Scientist: A phenylalanine on the late competence development protein ComFB, from Oceanospirillales, sits surrounded by side chains from our 92-residue minibinder.

The target sequence, possibly one domain, is: MTIEADIKNFYENLVVEELYQKNQQQLFETSELEDIACVALNHLPPRYYRHSVDMAFYLSRQELGEMRKKVEEAVEIGIKVVSEKKR

The starting binder is: SKKKSKEFFDKIIETYRLEALFEMADLVKKLKTQKAKKEKLSKLMSKSGDGGLDFLEKNGFPEKAENFSDKEIDKFIKKVEEKEKEFILKNQ

Folding the sequences together gives this model.
């Protein structure tokens, strides 16, 4: 028996979008992007939600600024880890 | 490149806020009575933080629904649906 759930992680979406923007020159393959995302997400706290309404309108500008910095730092770590493995 | 990361982040948050607005209209329009629509919309909008309120103002939406007439509820839903059509066309 499988439980169907429409549960999303807000950081997961932010990390994925940040990675696609940083990979515009096609430096990483899909599997490498997935590895980067895993490393990045393991450096971020969970932020689960069901509906965008519950998430998008709660957050203050300060909270969003803090989240942005966390995502940037986490993605940089993930890129560094994966890039060092390619050597 | 820090400036470009902030610009992309702001765009992503803008997109999520648009999607939240679209979901809000969908949740509200499915209700059977205008009284229920008003109550639901007021509750959803009351959760707005300062960023959400600023987003509503900048995009020409009211910040509160508690004093909406029946016509204003329908007008709000139609305005959101028009915004959604523009968003879909712009992102094709």
């Amino acid at each position: 028996m499988t439980i169907e759930a429409d549960i999303k992680n807000f950081y997961e979406n932010l990390v994925v979008e940040e990675l696609y923007q940083k990979n515009q020159q096609q430096l990483f393959e899909t599997s490498e992007l997935e590895d980067i995302a895993c490393v990045a997400l393991n450096h971020l706290p969970p932020r689960y939600y069901r509906h965008s309404v519950d998430m998008a309108f709660y957050l203050s500008r300060q909270e969003l600024g803090e989240m942005r910095k966390k995502v940037e730092e986490a993605v940089e770590i993930g890129i560094k880890v994966v890039s060092e493995k390619k050597r | 490149s820090k400036k470009k990361s902030k610009e992309f982040f702001d765009k992503i948050i803008e997109t999520y806020r648009l999607e939240a607005l679209f979901e809000m209209a969908d949740l509200v329009k499915k209700l059977k009575t205008q009284k229920a629509k008003k109550e639901k919309l007021s509750k959803l909008m009351s959760k707005s933080g300062d960023g959400g309120l600023d987003f509503l103002e900048k995009n020409g939406f009211p910040e509160k629904a508690e004093n909406f007439s029946d016509k204003e509820i329908d007008k709000f839903i139609k305005k959101v649906e028009e915004k959604e059509k523009e968003f879909i066309l712009k992102n094709q």

Colleague: That is the target's F57. The binder's first helix runs alongside it, while the second and third also reach the site. All structures and binding effects here are predictions, and experiments might disagree.

Scientist: Mutations are always in the binder, and each mutant faces the incumbent, the best design so far. What about I13->F + A20->S + L21->K?

Colleague: In the first helix, I13 touches target F10 and L64, A20 meets S52, V53 and F57, and L21 grazes F57. Predicted binding is weaker, with no reliable placement. Polar side chains may suit this greasy patch poorly.

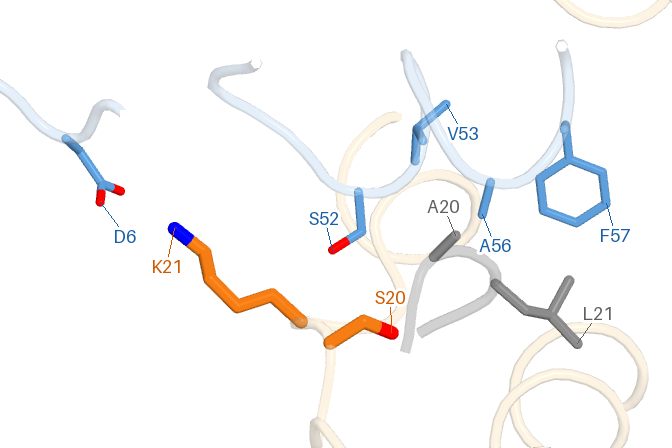
A20->S and L21->K overlaid on the earlier pose near target S52, V53 and F57, with old side chains gray, new ones orange and target residues blue. Each close-up shows one of several predicted models, with close polar atoms joined by dashes; the text follows the consensus of the predictions, so the two can differ.

Scientist: And F9->L alone?

Colleague: F9 lies against target L14, L64 and R68. The modelled interaction gets weaker and the pose becomes uncertain. Leucine is probably too small to replace the ring.

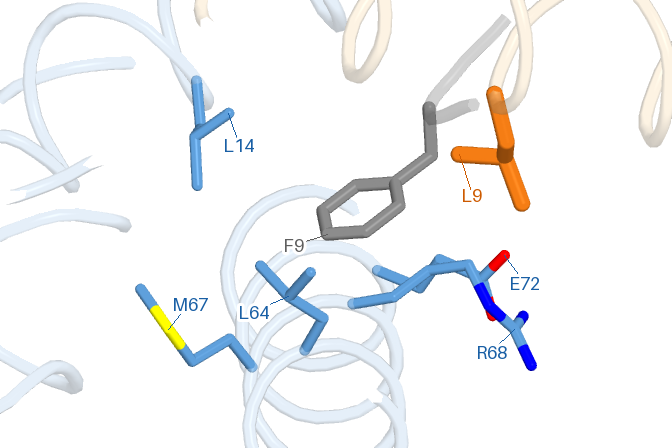
F9->L overlaid on the earlier pose near target L14, L64 and R68.

Scientist: How about K6->E + M24->I + G52->A?

Colleague: K6 rests on target R68, M24 on V53, and G52, in the third helix, brushes F57. The combination is expected to hurt. Without a dependable pose, the cause is unclear.

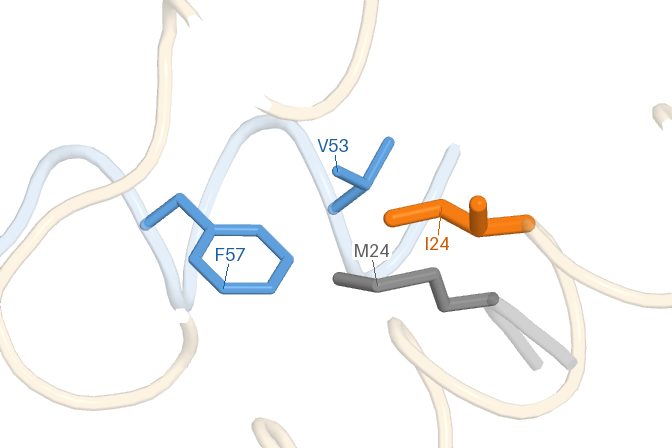
M24->I beside target V53 and F57.

Scientist: What does R17->Q do?

Colleague: R17 touches target A56 and hydrogen-bonds to its backbone. The mutation is predicted to be harmful, leaving the placement doubtful. The shorter glutamine may not reach that backbone.

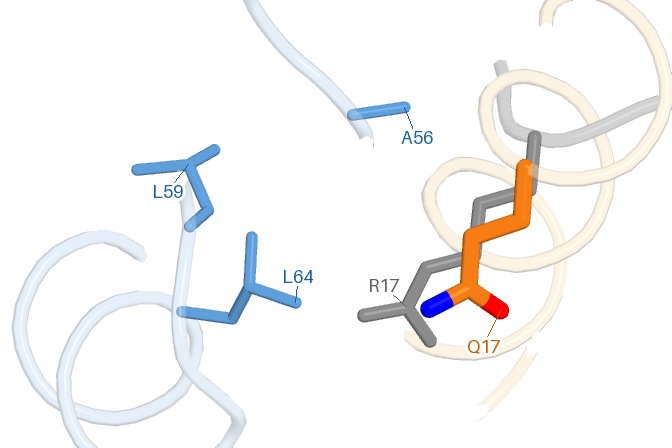
R17->Q near target A56, L59 and L64.

Scientist: And E23->T + S48->W?

Colleague: E23 hydrogen-bonds to the backbone of target S52, and S48, in a loop, touches F57. This mutant is expected to be a weaker binder. No clear pose emerges; lost reach or added bulk could be responsible.

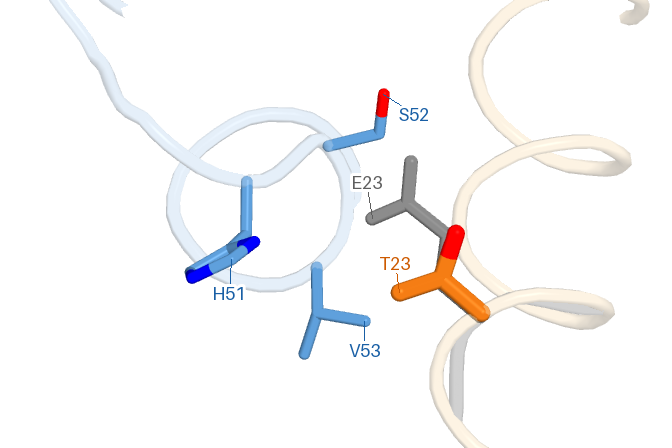
E23->T overlaid on the earlier pose near target H51, S52 and V53.

Scientist: Suppose we take M24->L + D54->W?

Colleague: M24 contacts target V53, and the binder's D54 forms a salt bridge with R61. Predicted binding is weaker, with uncertain geometry. Tryptophan cannot keep that charge pair, which may contribute.

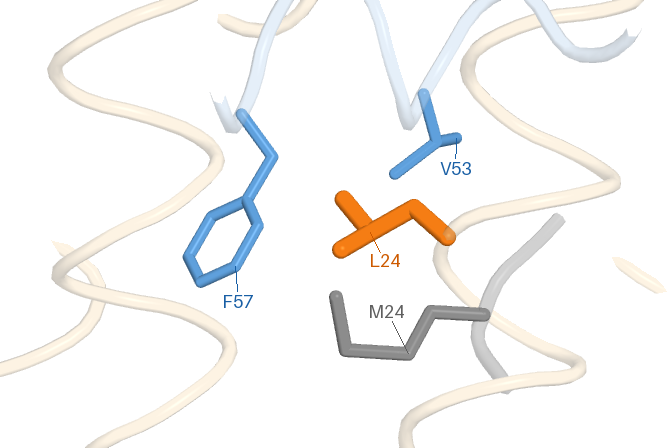
M24->L beside target V53 and F57.

Scientist: What about K4->E + T15->K + S48->A?

Colleague: K4 and T15, in the first helix, have no steady partners, and S48 touches target F57. The modelled interaction gets stronger, so this becomes the incumbent. K15 forms a salt bridge with target E17, A48 keeps the F57 contact, and E4 stays free. The new charge pair plausibly outweighs hydrogen bonds lost from binder S5 and Y16, though no mutation is isolated.

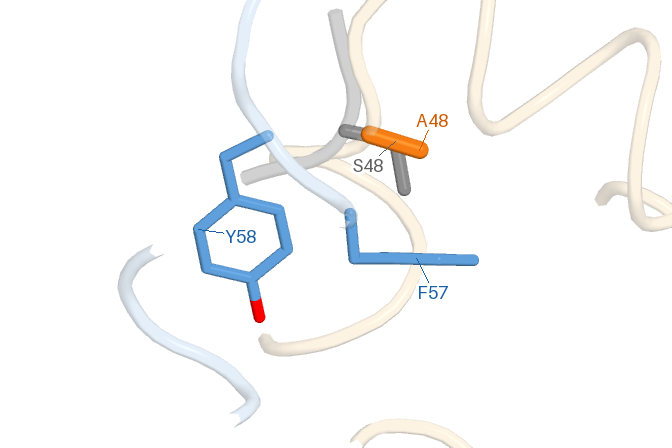
S48->A beside target F57 and Y58.

Scientist: From there, E23->Q + A48->W?

Colleague: E23 now hydrogen-bonds to target H51 and S52 and touches V53; A48 meets F57. The pair is expected to hurt, and the pose is unreliable. Tryptophan may crowd the loop, but both mutants carrying it also replace E23.

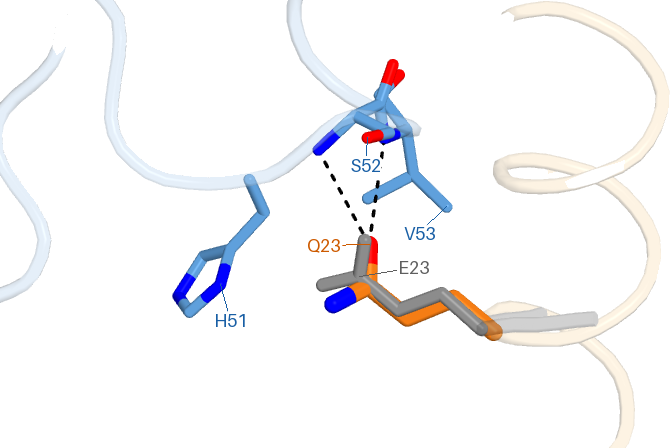
E23->Q near target H51, S52 and V53.

Scientist: And E23->I + L56->K?

Colleague: E23 holds those same hydrogen bonds, and L56, in the third helix, leans on target F57. Predicted binding is much weaker, with no settled placement. Isoleucine's side chain cannot hydrogen-bond, and lysine brings charge to a hydrophobic contact; either could matter.

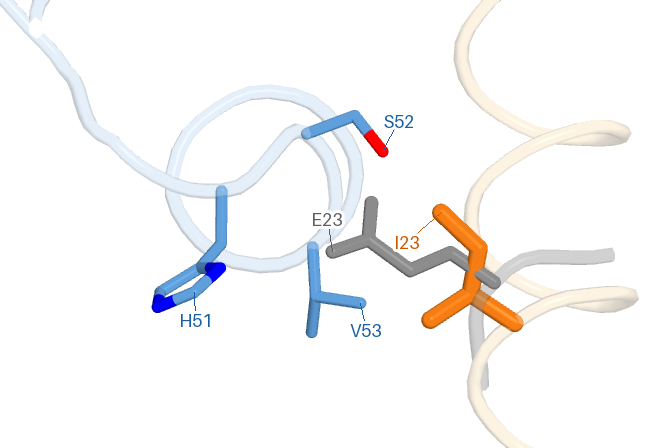
E23->I near target H51, S52 and V53.

Scientist: What happens with L44->F?

Colleague: L44, in the second helix, makes a backbone hydrogen bond with target Y58. The mutant is expected to be a much stronger binder and becomes the incumbent. F44 nestles against target V53, F57 and Y58. Its ring probably covers this hydrophobic patch better, even though binder E23 and M24 lose some contacts.

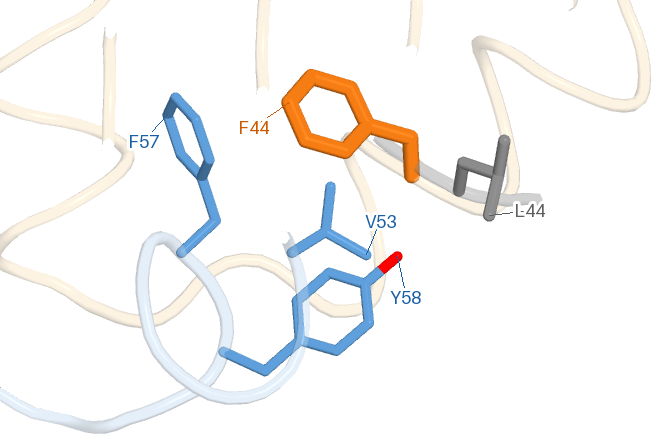
L44->F beside target V53, F57 and Y58.

Scientist: Then K2->R + F8->W + Y16->L?

Colleague: K2 has no steady partner, F8 touches target E17 and Q21, and Y16 covers F10 and N13. The modelled interaction gets much weaker. R2 pairs with target E72, but W8 keeps only Q21, and L16 trades N13 for A56. The binder's K15 salt bridge also disappears, so the losses apparently outweigh the gains.

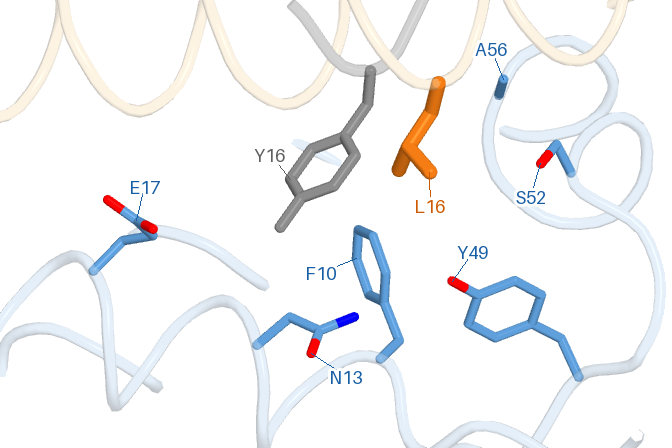
Y16->L near target F10, N13 and A56.

Scientist: How about E4->L + F44->M + G52->A?

Colleague: E4 grazes target Q21, F44 spans V53, F57 and Y58, and G52 skims F57. The set is predicted to be very harmful. L4 still only grazes Q21 and A52 now rests on F57, but M44 hardly reaches F57 or Y58, and binder F55 loses F57. Removing the ring is a likely contributor.

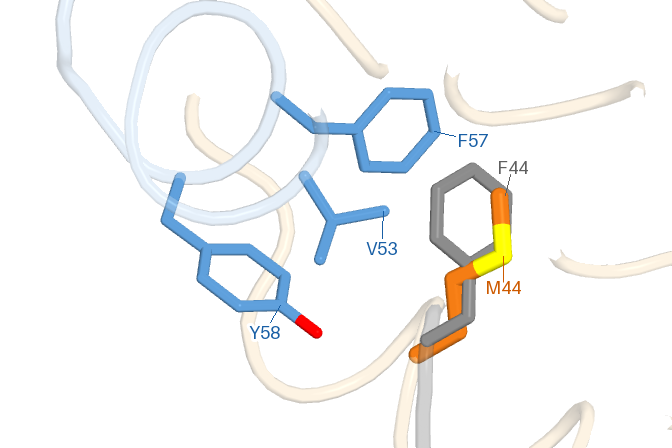
F44->M beside target V53, F57 and Y58.

Scientist: And I12->T + M24->Y?

Colleague: I12 lies against target E17, and M24 by now scarcely touches V53. Predicted binding is stronger, giving a new incumbent. T12 keeps the E17 contact, and Y24 settles onto V53. A polar threonine may suit the glutamate and a ring may cover the valine better, but their contributions cannot be separated.

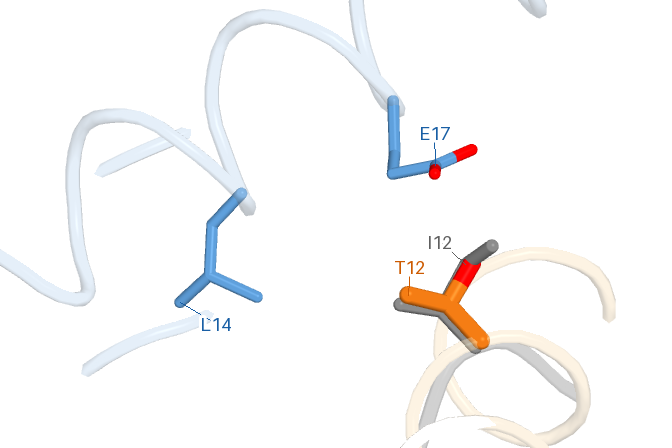
I12->T beside target L14 and E17.

Scientist: What does G52->W do alone?

Colleague: G52 sits just within reach of target F57. The mutation is expected to hurt badly, and no trustworthy pose remains. There is probably no room for so large a ring.

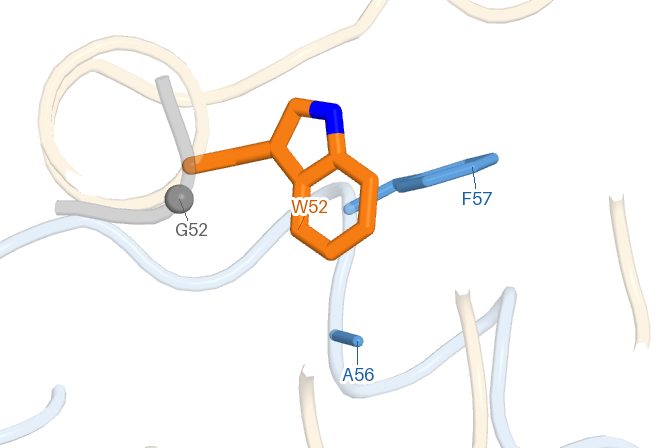
G52->W beside target A56 and F57.

Scientist: And F8->H + R17->W + D50->Y?

Colleague: F8 touches target E17 and Q21, while R17 bonds to the A56 backbone and contacts F57. D50, in the third helix, touches S60 and holds R61 by salt bridge and backbone hydrogen bond. This is expected to be a much weaker binder, with uncertain placement. Replacing both charged anchors may explain it.

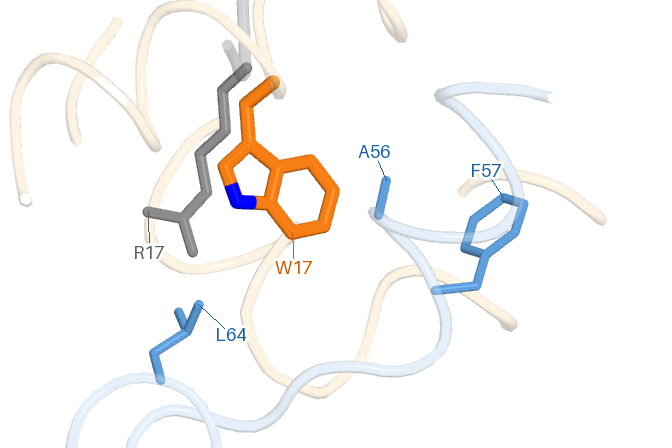
R17->W near target A56, F57 and L64.

Scientist: What about F9->I + L21->K + Y24->E?

Colleague: F9 contacts target L14, L64 and R68, L21 meets F57, and Y24 covers V53. The modelled interaction gets far weaker and lacks a convincing pose. Shrinking F9 while putting charges against hydrophobic surface is a plausible cause.

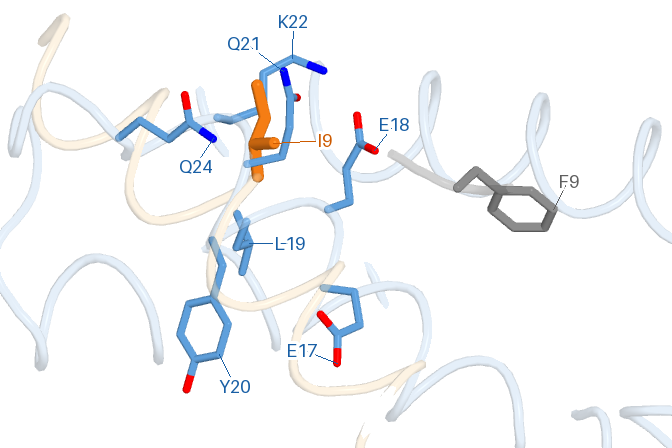
F9->I overlaid on the earlier pose near target E17, E18, Q21 and K22.

Scientist: How does F8->Q + F44->W fare?

Colleague: F8 rests on target E17 and Q21, and F44 on V53, F57 and Y58. Predicted binding is much weaker. Q8 retains only Q21, W44 only F57, and binder L21 loses F57. Tryptophan may fit the patch less well than phenylalanine, though Q8 could share the blame.

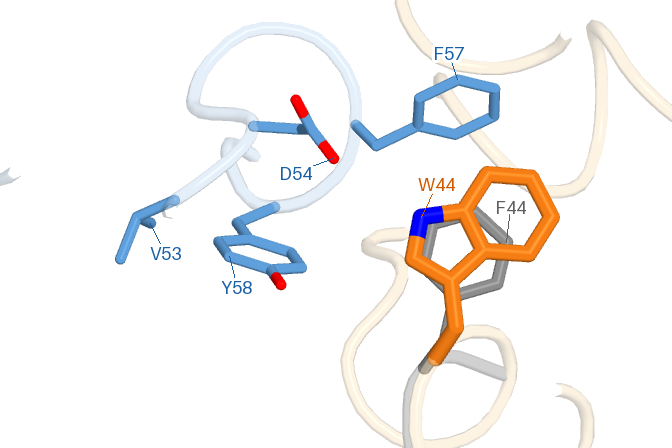
F44->W beside target V53, F57 and Y58.

Scientist: And K6->G + E23->N?

Colleague: K6 lies along target R68, and E23 hydrogen-bonds to S52. The pair is predicted to be very harmful. Both replacements hardly touch those partners, the binder's K15 salt bridge goes, and F44 loses V53. Shorter side chains probably loosen the fit, and glycine may destabilize the helix.

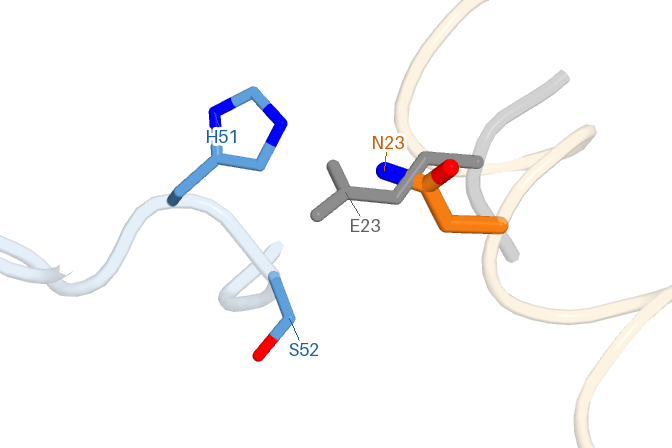
E23->N beside target H51 and S52.

Scientist: Which design comes out best overall?

Colleague: The one carrying K4->E + I12->T + T15->K + M24->Y + L44->F + S48->A. Its predicted binding is much stronger than the starting design's, with a confidently modelled interface.

Its sequence is: SKKESKEFFDKTIEKYRLEALFEYADLVKKLKTQKAKKEKLSKFMSKAGDGGLDFLEKNGFPEKAENFSDKEIDKFIKKVEEKEKEFILKNQ

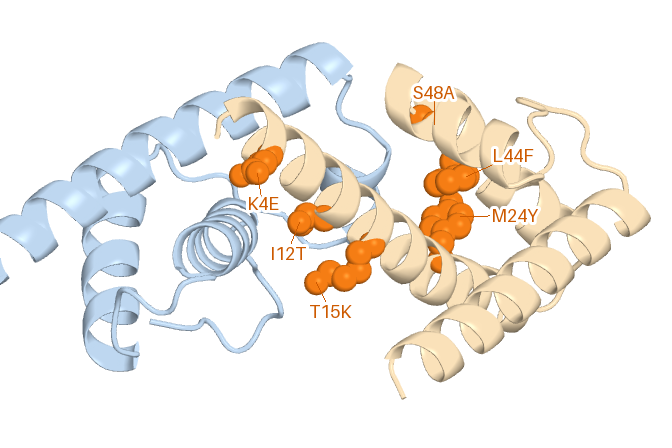
The final complex, with the target pale blue, the binder pale orange and side chains that differ from the start as orange spheres.

Scientist: So what does this target want from a binder?

Colleague: The predictions favor hydrophobic cover around target V53, F57 and Y58: phenylalanine at binder position 44, supported by A20, L21, Y24, F55 and L56, with small residues at 48 and 52. Along the first helix, they favor aromatic F8, F9 and Y16, and a long R17 reaching the target's A56 backbone. At the edges, they favor binder K15 opposite target E17, E23 bonding to S52, and acidic D50 and D54 facing R61.

Single mutants give the firmest evidence, for phenylalanine at 9 and 44, arginine at 17 and avoiding bulk at 52. The combined mutants suggest also avoiding new charges against the hydrophobic patch and replacements that give up the polar contacts around it.